The starting design is a 79-residue minibinder modelled against a UBC core domain-containing protein from Paramecium sonneborni. Every structure and effect described here comes from computation, with no binding measurements involved.

Target: MQNQKIKILSNTAAQPQQNKIKILPDIKVDQDRQPFFSSLLDETLMTILTNGNKYNLFAYMDKDVVIEQFWNFEFEGQNVFKGKKISGVLKFQPDHPARPPKFYFNPVQSNGQVDQVIQHENIYGDHSLCIPMLNDQVWNQSNIPYDILQAIEHIFANPNWVEGSDAPANPIFSSKSEQEKKQIQLKQAKFLPDFKLNSE

Starting binder: DSYGIMFNVSRNKEKNEIIIRNFIPYEGKEYILDNYLSKKGKIDAEVDSDVSEEFKQLLGQYVHEKEEFLRKKFLPFLQ

The two are predicted to dock like this:
Amino acid sequence: MQNQKIKILSNTAAQPQQNKIKILPDIKVDQDRQPFFSSLLDETLMTILTNGNKYNLFAYMDKDVVIEQFWNFEFEGQNVFKGKKISGVLKFQPDHPARPPKFYFNPVQSNGQVDQVIQHENIYGDHSLCIPMLNDQVWNQSNIPYDILQAIEHIFANPNWVEGSDAPANPIFSSKSEQEKKQIQLKQAKFLPDFKLNSE
Amino acid sequence: DSYGIMFNVSRNKEKNEIIIRNFIPYEGKEYILDNYLSKKGKIDAEVDSDVSEEFKQLLGQYVHEKEEFLRKKFLPFLQ
């Protein structure tokens, strides 16, 4: 409500800097792979924009190509988490697409409680996502990142644990009744911020 | 000495423009600097709050330094 937008004029008389803008902490990058990751990011951003523009995807913009290998991703939860912001970090390995990326959900923050893992059938205790698409043994190198973003969003509507083939990512949570799961997740959802598209 | 600025990209379909939202930390706060890129390549910039004259000058320098990069990278998104 109180956002006043102030016009910024391009400063054509560029002085050698007052480098007072602190940008970000160190991020390790594979220099030889940066053109690939830059192209991968461009394709993914275009796909988001042409497919409903329903995700917040964040990367880093700089002369240093470190910004295109790790992506912050935000989306709206579903079911119990409807209206709430779910977020995490997609980390690409330097040899991608030979190996899938890894995705780590941000922890839930609550009053008096720190760093709780989102309780979910597909989320490990270390916050990482467990779905077949991202398993090294079954990863398909033709998958594009947008497929991964959709798969991440989709698990909140349709948990997709493979019955009988692997240990569950969260076996204690997975063994609970649907009503118990719902109540556990409702308690976590209460402390999540509302989801908003950053363009809004 | 160069660091990345976190950004998000969106489209305003009504104006047919790309919005590049930059998240700029300065003196313990985070500011949102939006670049509005039109199909003709014009870039306007706005920050989400009143800021000091010193910070305005730094933001203006940032916008100037990034203008050609933003056009080259994002103008194709408008086709």

The binder's first strand pairs with the target's backbone at Ala59 and Met61, while its fourth strand pairs with target Ile6 and Ile8. Its helix runs past target Ser10 and Met61 and ends at a target helix, where binder Lys73 forms a salt bridge with Asp42 and binder Phe77 rests against Leu45, Met46 and Leu49. Each design below is compared with the parent sequence, the best one so far.

## Leu59 and Phe69

What happens with arginine in place of Leu59 and tyrosine in place of Phe69?

Result: The design ranks lower than the parent sequence. Leu59 lies against target Ile8 and Phe69 against target Met61, so both swaps add polarity at hydrophobic contacts. That may be the cost, but the variant cannot be placed reliably.

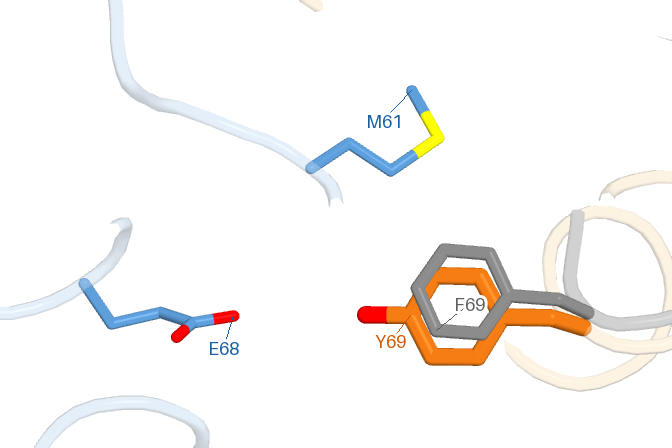
Tyrosine in place of Phe69, overlaid on the parent's pose near target Met61 and Glu68, with the old side chain gray, the new one orange and target residues blue. The close-ups each come from a single predicted structure, whose polar contacts are dashed; some don't hold up in repeat predictions, and the text doesn't count them.

## Ser49 and Gln61

How does the binder fare with threonine in place of Ser49 and tyrosine in place of Gln61?

Result: It is predicted to bind worse. In the parent, loop residue Ser49 pairs backbones with target Gln4, and Gln61 hydrogen-bonds to the backbone of target Gln15. The new pose is too uncertain to show what becomes of either bond.

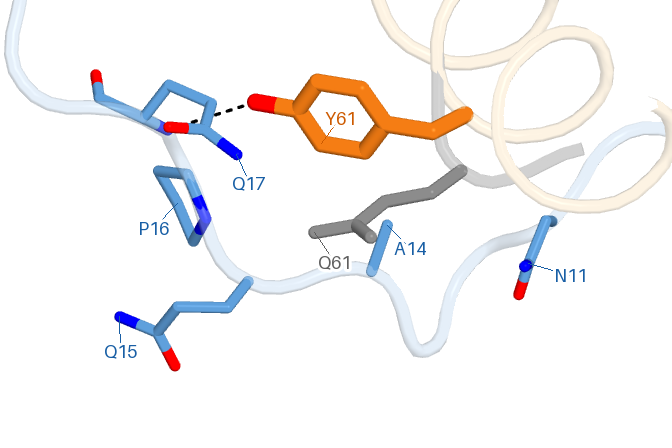
Tyrosine in place of Gln61, near target Asn11, Ala14 and Gln15.

## Ser10 and Lys66

What about tyrosine in place of Ser10 and arginine in place of Lys66?

Result: The calculation disfavors the pair. Binder Ser10 sits against target Ser199, while Lys66 only grazes target Met61 and Lys63. A large ring might crowd the serine's site, though no dependable pose confirms this.

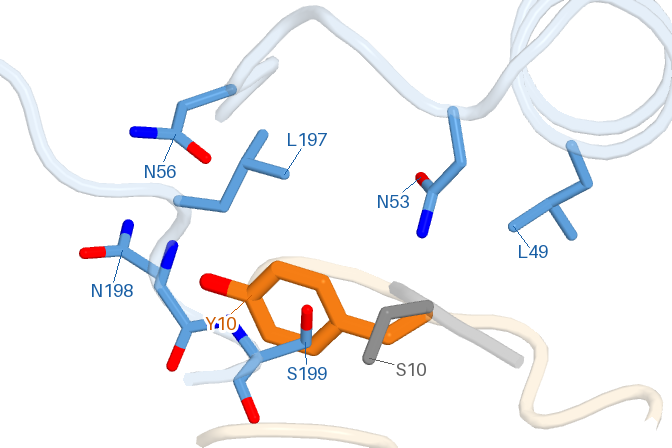
Tyrosine in place of Ser10, overlaid on the parent's pose near target Asn198 and Ser199.

## Arg11 and Glu54

What does serine in place of both Arg11 and Glu54 do?

Result: The design scores about level with the parent sequence, which stays. Arg11 skims target Leu49, Thr50 and Asn53, and its replacement still skims Leu49. Position 54 has no lasting target contact either way, so both sites appear peripheral.

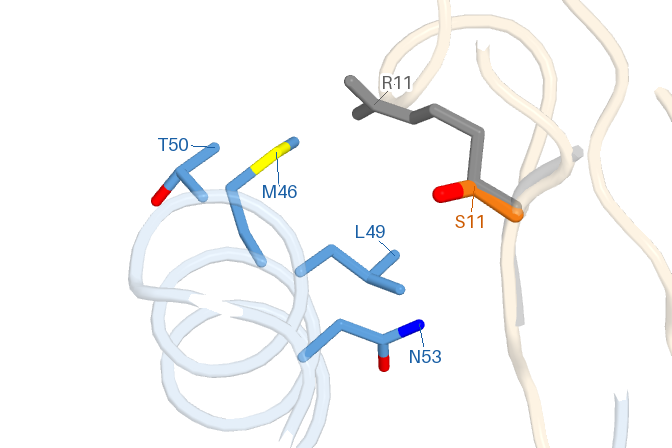
Serine in place of Arg11, near target Leu49, Thr50 and Asn53.

## His64 and Lys73

How does the helix respond to tyrosine in place of His64 and arginine in place of Lys73?

Result: The design scores far above the parent sequence and replaces it. Tyr64 keeps the histidine's contact with target Asn11 and Thr12 but gives up its hydrogen bond to target Ser10. Arg73 keeps the salt bridge to target Asp42 and adds one to Glu68. Arginine's broad, charged tip plausibly suits these neighboring acids, although the two swaps cannot be credited separately.

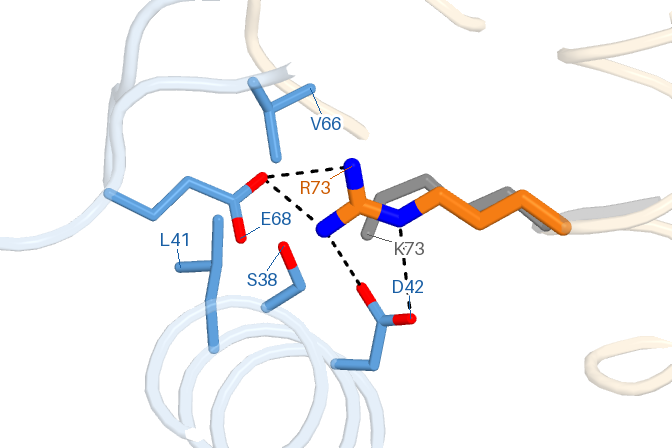
Arginine in place of Lys73, near target Asp42 and Glu68.

## Ile18, Asp48 and Asp50

What follows from leucine in place of Ile18, asparagine in place of Asp48 and glutamate in place of Asp50?

Result: Together they are predicted to strengthen binding, and all are carried forward. Leu18 gains a faint contact with target Leu49, while loop positions 48 and 50 remain loosely beside the target's N-terminal segment. Target Lys5 loses both an unfavorable neighbor, binder Arg21, and a salt bridge with binder Asp34. These mixed changes do not clearly explain the gain.

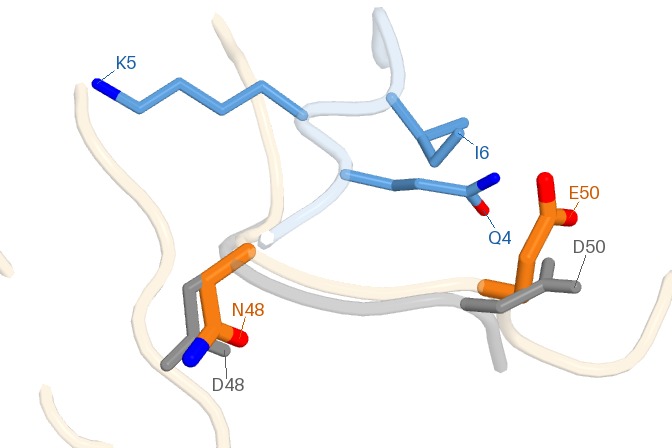
Asparagine in place of Asp48 and glutamate in place of Asp50, near target Gln4, Lys5 and Ile6.

## Asn8, Val47 and Leu70

What happens with lysine in place of Asn8, isoleucine in place of Val47 and arginine in place of Leu70?

Result: The design ranks far lower, and its placement is unreliable. In the parent, Asn8 hydrogen-bonds to target Asn198 and the Leu57 backbone, Val47 nestles against target Ile6 and Ile8, and Leu70 covers target Met61. Long, charged side chains may suit neither the short hydrogen bonds nor the methionine, but any of the swaps could be responsible.

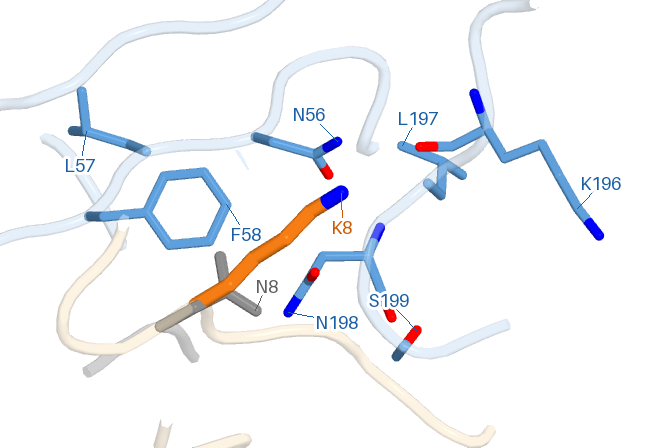
Lysine in place of Asn8, overlaid on the parent's pose near target Leu57, Phe58 and Asn198.

## Val47, Leu58 and Phe69

What about phenylalanine in place of both Val47 and Leu58, with leucine in place of Phe69?

Result: Predicted binding is much weaker, and the pose shifts. Phe47 still meets target Ile6 but loses the valine's backbone pairing and its contact with Ile8. Position 58 leaves target Gln15, and Leu69 hardly reaches target Met61. The binder's Ala45 also comes unpaired, suggesting that shape matters along this strand even when the swaps stay hydrophobic.

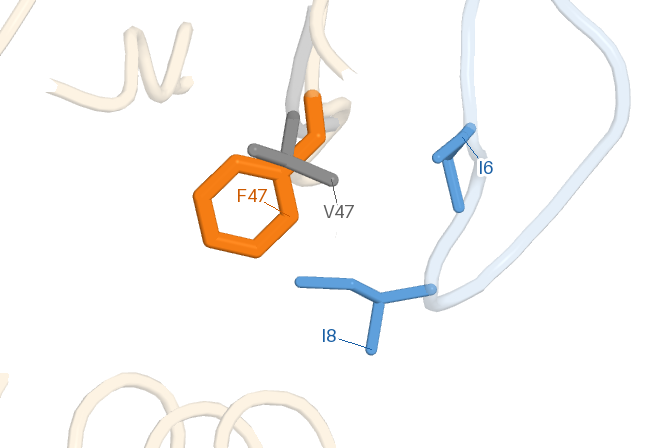
Phenylalanine in place of Val47 near target Ile6 and Ile8, with the parent overlaid on the new pose.

## Phe7 and Glu67

What is the effect of tyrosine in place of Phe7 and arginine in place of Glu67?

Result: This design scores below the parent sequence. Tyr7 keeps the backbone pairing with target Ala59 and gains a hydrogen bond to target Glu68, but loses contact with Leu41. Arg67 drops the glutamate's hydrogen bond to target Ser10. The new bond apparently does not repay the losses.

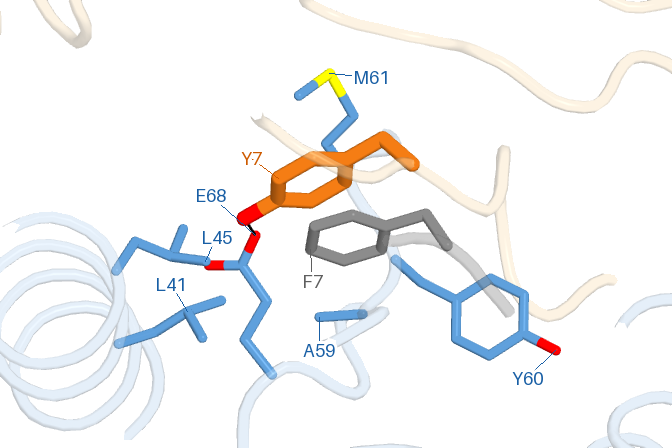
Tyrosine in place of Phe7, near target Leu41, Met61 and Glu68.

## Phe7 and Pro25

How does the binder fare with serine in place of Phe7 and asparagine in place of Pro25?

Result: The calculation strongly disfavors it and yields no trustworthy pose. Phe7 fills the space among target Leu41, Ala59, Tyr60 and Met61, whereas Pro25 merely brushes target Asn19 and Ile21. Removing the ring is the likelier cause, though losing proline could also affect the fold.

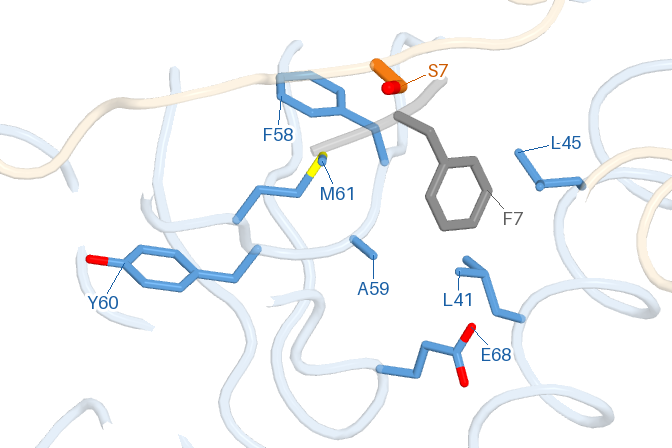
Serine in place of Phe7, near target Leu41, Ala59, Tyr60 and Met61.

## Gly60, Gln61 and Tyr64

What comes of alanine in place of Gly60, glutamate in place of Gln61 and lysine in place of Tyr64?

Result: The ranking is essentially unchanged, so the parent sequence stays. The pose moves, and these helix positions leave the target's Ser10 to Ala14 stretch. Ala60 grazes target Gln4 and Ile6, Glu61 has no stable partner, and Lys64 meets target Met1. Binder Ala45 now pairs with target Lys7 instead of Ile8, hinting that this segment can settle in different ways.

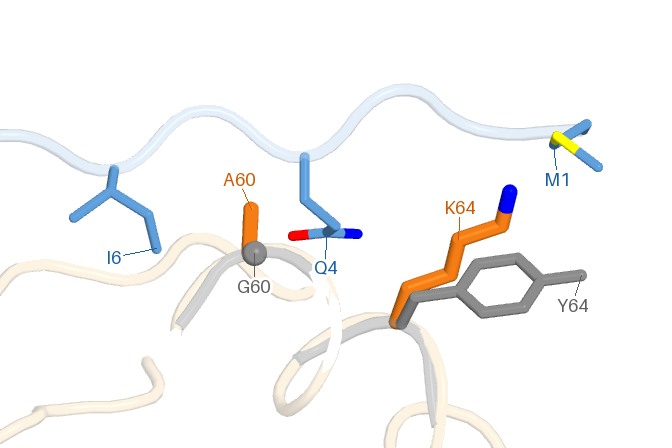
Lysine in place of Tyr64 and alanine in place of Gly60 near target Met1, Gln4 and Ile6, with the parent overlaid on the new pose.

## Gln61 and Arg73

What happens with serine in place of Gln61 and methionine in place of Arg73?

Result: The design is predicted to bind far worse. Ser61 trades contact with target Ala14 for a light touch on Asn11. Met73 lies against target Leu41 and Asp42 but cannot form the salt bridges to Asp42 and Glu68. Since position 61 lost its contact in the previous design without a net penalty, the missing charge is the stronger suspect.

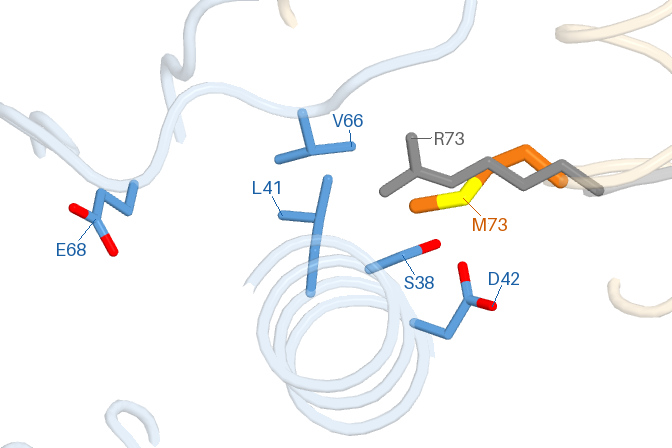
Methionine in place of Arg73, near target Leu41, Asp42 and Glu68.

## Asn22 and Gly60

What about leucine in place of Asn22 and histidine in place of Gly60?

Result: The design ranks higher and becomes the parent sequence. Position 22 only grazes target Met61, before and after. His60 gives up the glycine's backbone bond to target Asn11 and leans on Ile6 as the pose shifts. Binder Ala45 and Val47 now pair with target Lys7, and binder Tyr62 hydrogen-bonds to target Asp62. The gain may come from this rearrangement as a whole.

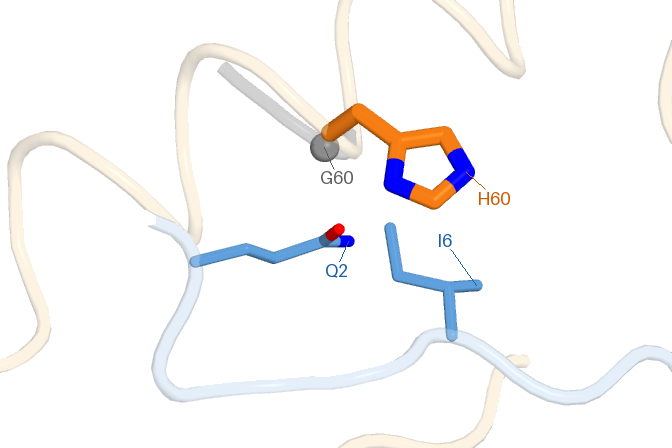
Histidine in place of Gly60 near target Gln2 and Ile6, with the parent overlaid on the new pose.

## Gly4 and Ala45

What follows from glutamate in place of Gly4 and leucine in place of Ala45?

Result: The score falls far below the parent's, and the binder shifts. Gly4 lies lightly along the target's Tyr60 to Val65 stretch. With Glu4 there, neighboring binder Tyr3 loses target Tyr60 and Ile67. Leu45 loses the backbone pairing with target Lys7. Either site may lack room for a larger residue.

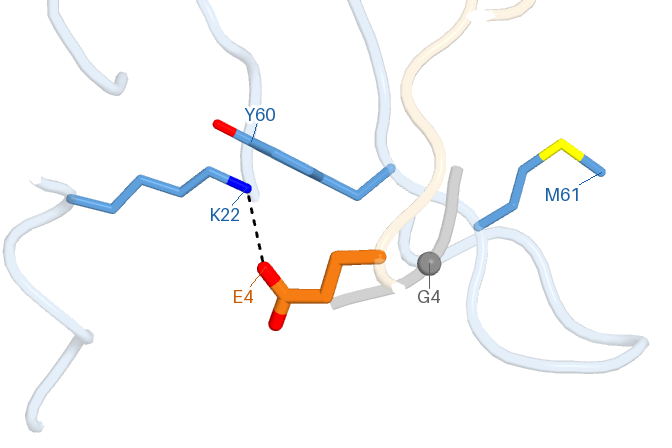
Glutamate in place of Gly4 near target Lys22, Tyr60 and Met61, with the parent overlaid on the new pose.

## Phe23 and Phe74

What is the effect of isoleucine in place of Phe23 and alanine in place of Phe74?

Result: The pair is predicted to weaken binding sharply. Ile23 still meets target Phe58, but Ala74 no longer reaches target Met61. The pose shifts, separating binder Ala45 from target Lys7 and binder His60 from target Ile6. The rings may support both the interface and the binder's own shape.

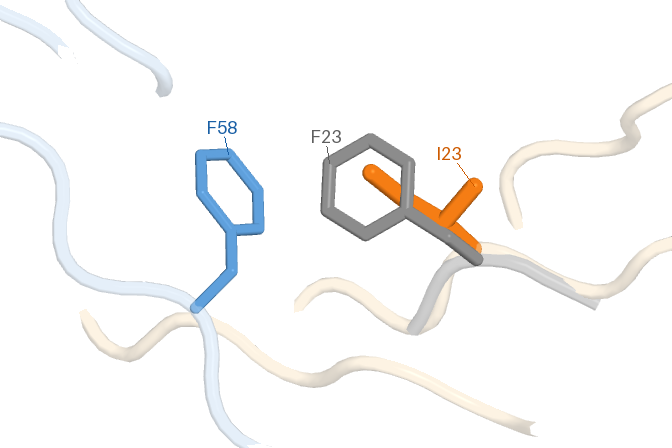
Isoleucine in place of Phe23 near target Phe58, with the parent overlaid on the new pose.

## Leu18 and Asn35

How does the binder fare with isoleucine in place of Leu18 and serine in place of Asn35?

Result: It ranks lower than the parent sequence. Restoring isoleucine removes a faint contact with target Leu49, and position 35 stays clear of the target. The pose shifts and the fourth strand loses its hold on target Lys7, which these small local changes do not readily explain.

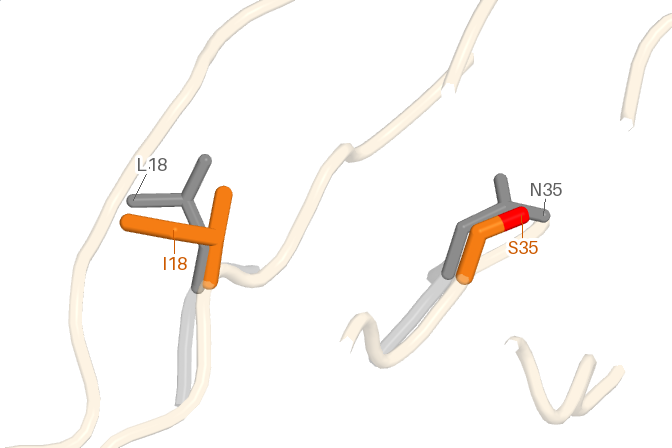
Isoleucine in place of Leu18 and serine in place of Asn35, with the parent overlaid on the new pose and no target residue close enough to draw.

## What the predictions favor

The best design overall carries Leu18, Leu22, Asn48, Glu50, His60, Tyr64 and Arg73. It ranks far above the start, and its interface is predicted with confidence.

Final binder: DSYGIMFNVSRNKEKNELIIRLFIPYEGKEYILDNYLSKKGKIDAEVNSEVSEEFKQLLHQYVYEKEEFLRKRFLPFLQ

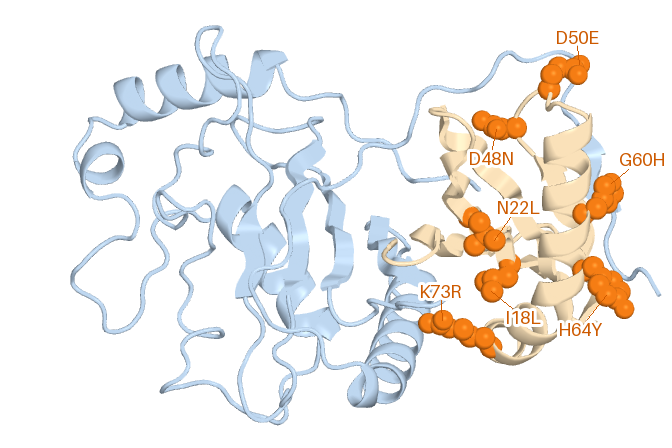
The final complex, with the target pale blue, the binder pale orange and side chains that differ from the start as orange spheres.

The predictions favor a first strand paired with target Ala59 and Met61, carrying phenylalanine at binder position 7 against target Leu41 and Leu45, and asparagine at 8 for short hydrogen bonds. They also favor hydrophobic cover: binder Phe23 on target Phe58, Phe69 and Phe74 on target Met61, and Phe77 on target Leu45, Met46 and Leu49. Binder position 73 appears to want a positive charge, with arginine reaching both target Asp42 and Glu68.

Along the target's N-terminal segment, the favored design keeps compact Ala45 and Val47 paired with target Lys7 and sets His60 against target Ile6. Binder positions 11 and 54 look tolerant.

Since swaps came in groups, the cautions are inferences: avoid added bulk at binder positions 4, 45 and 47, removal of the interface rings, polar groups at hydrophobic contacts, and a neutral residue at 73.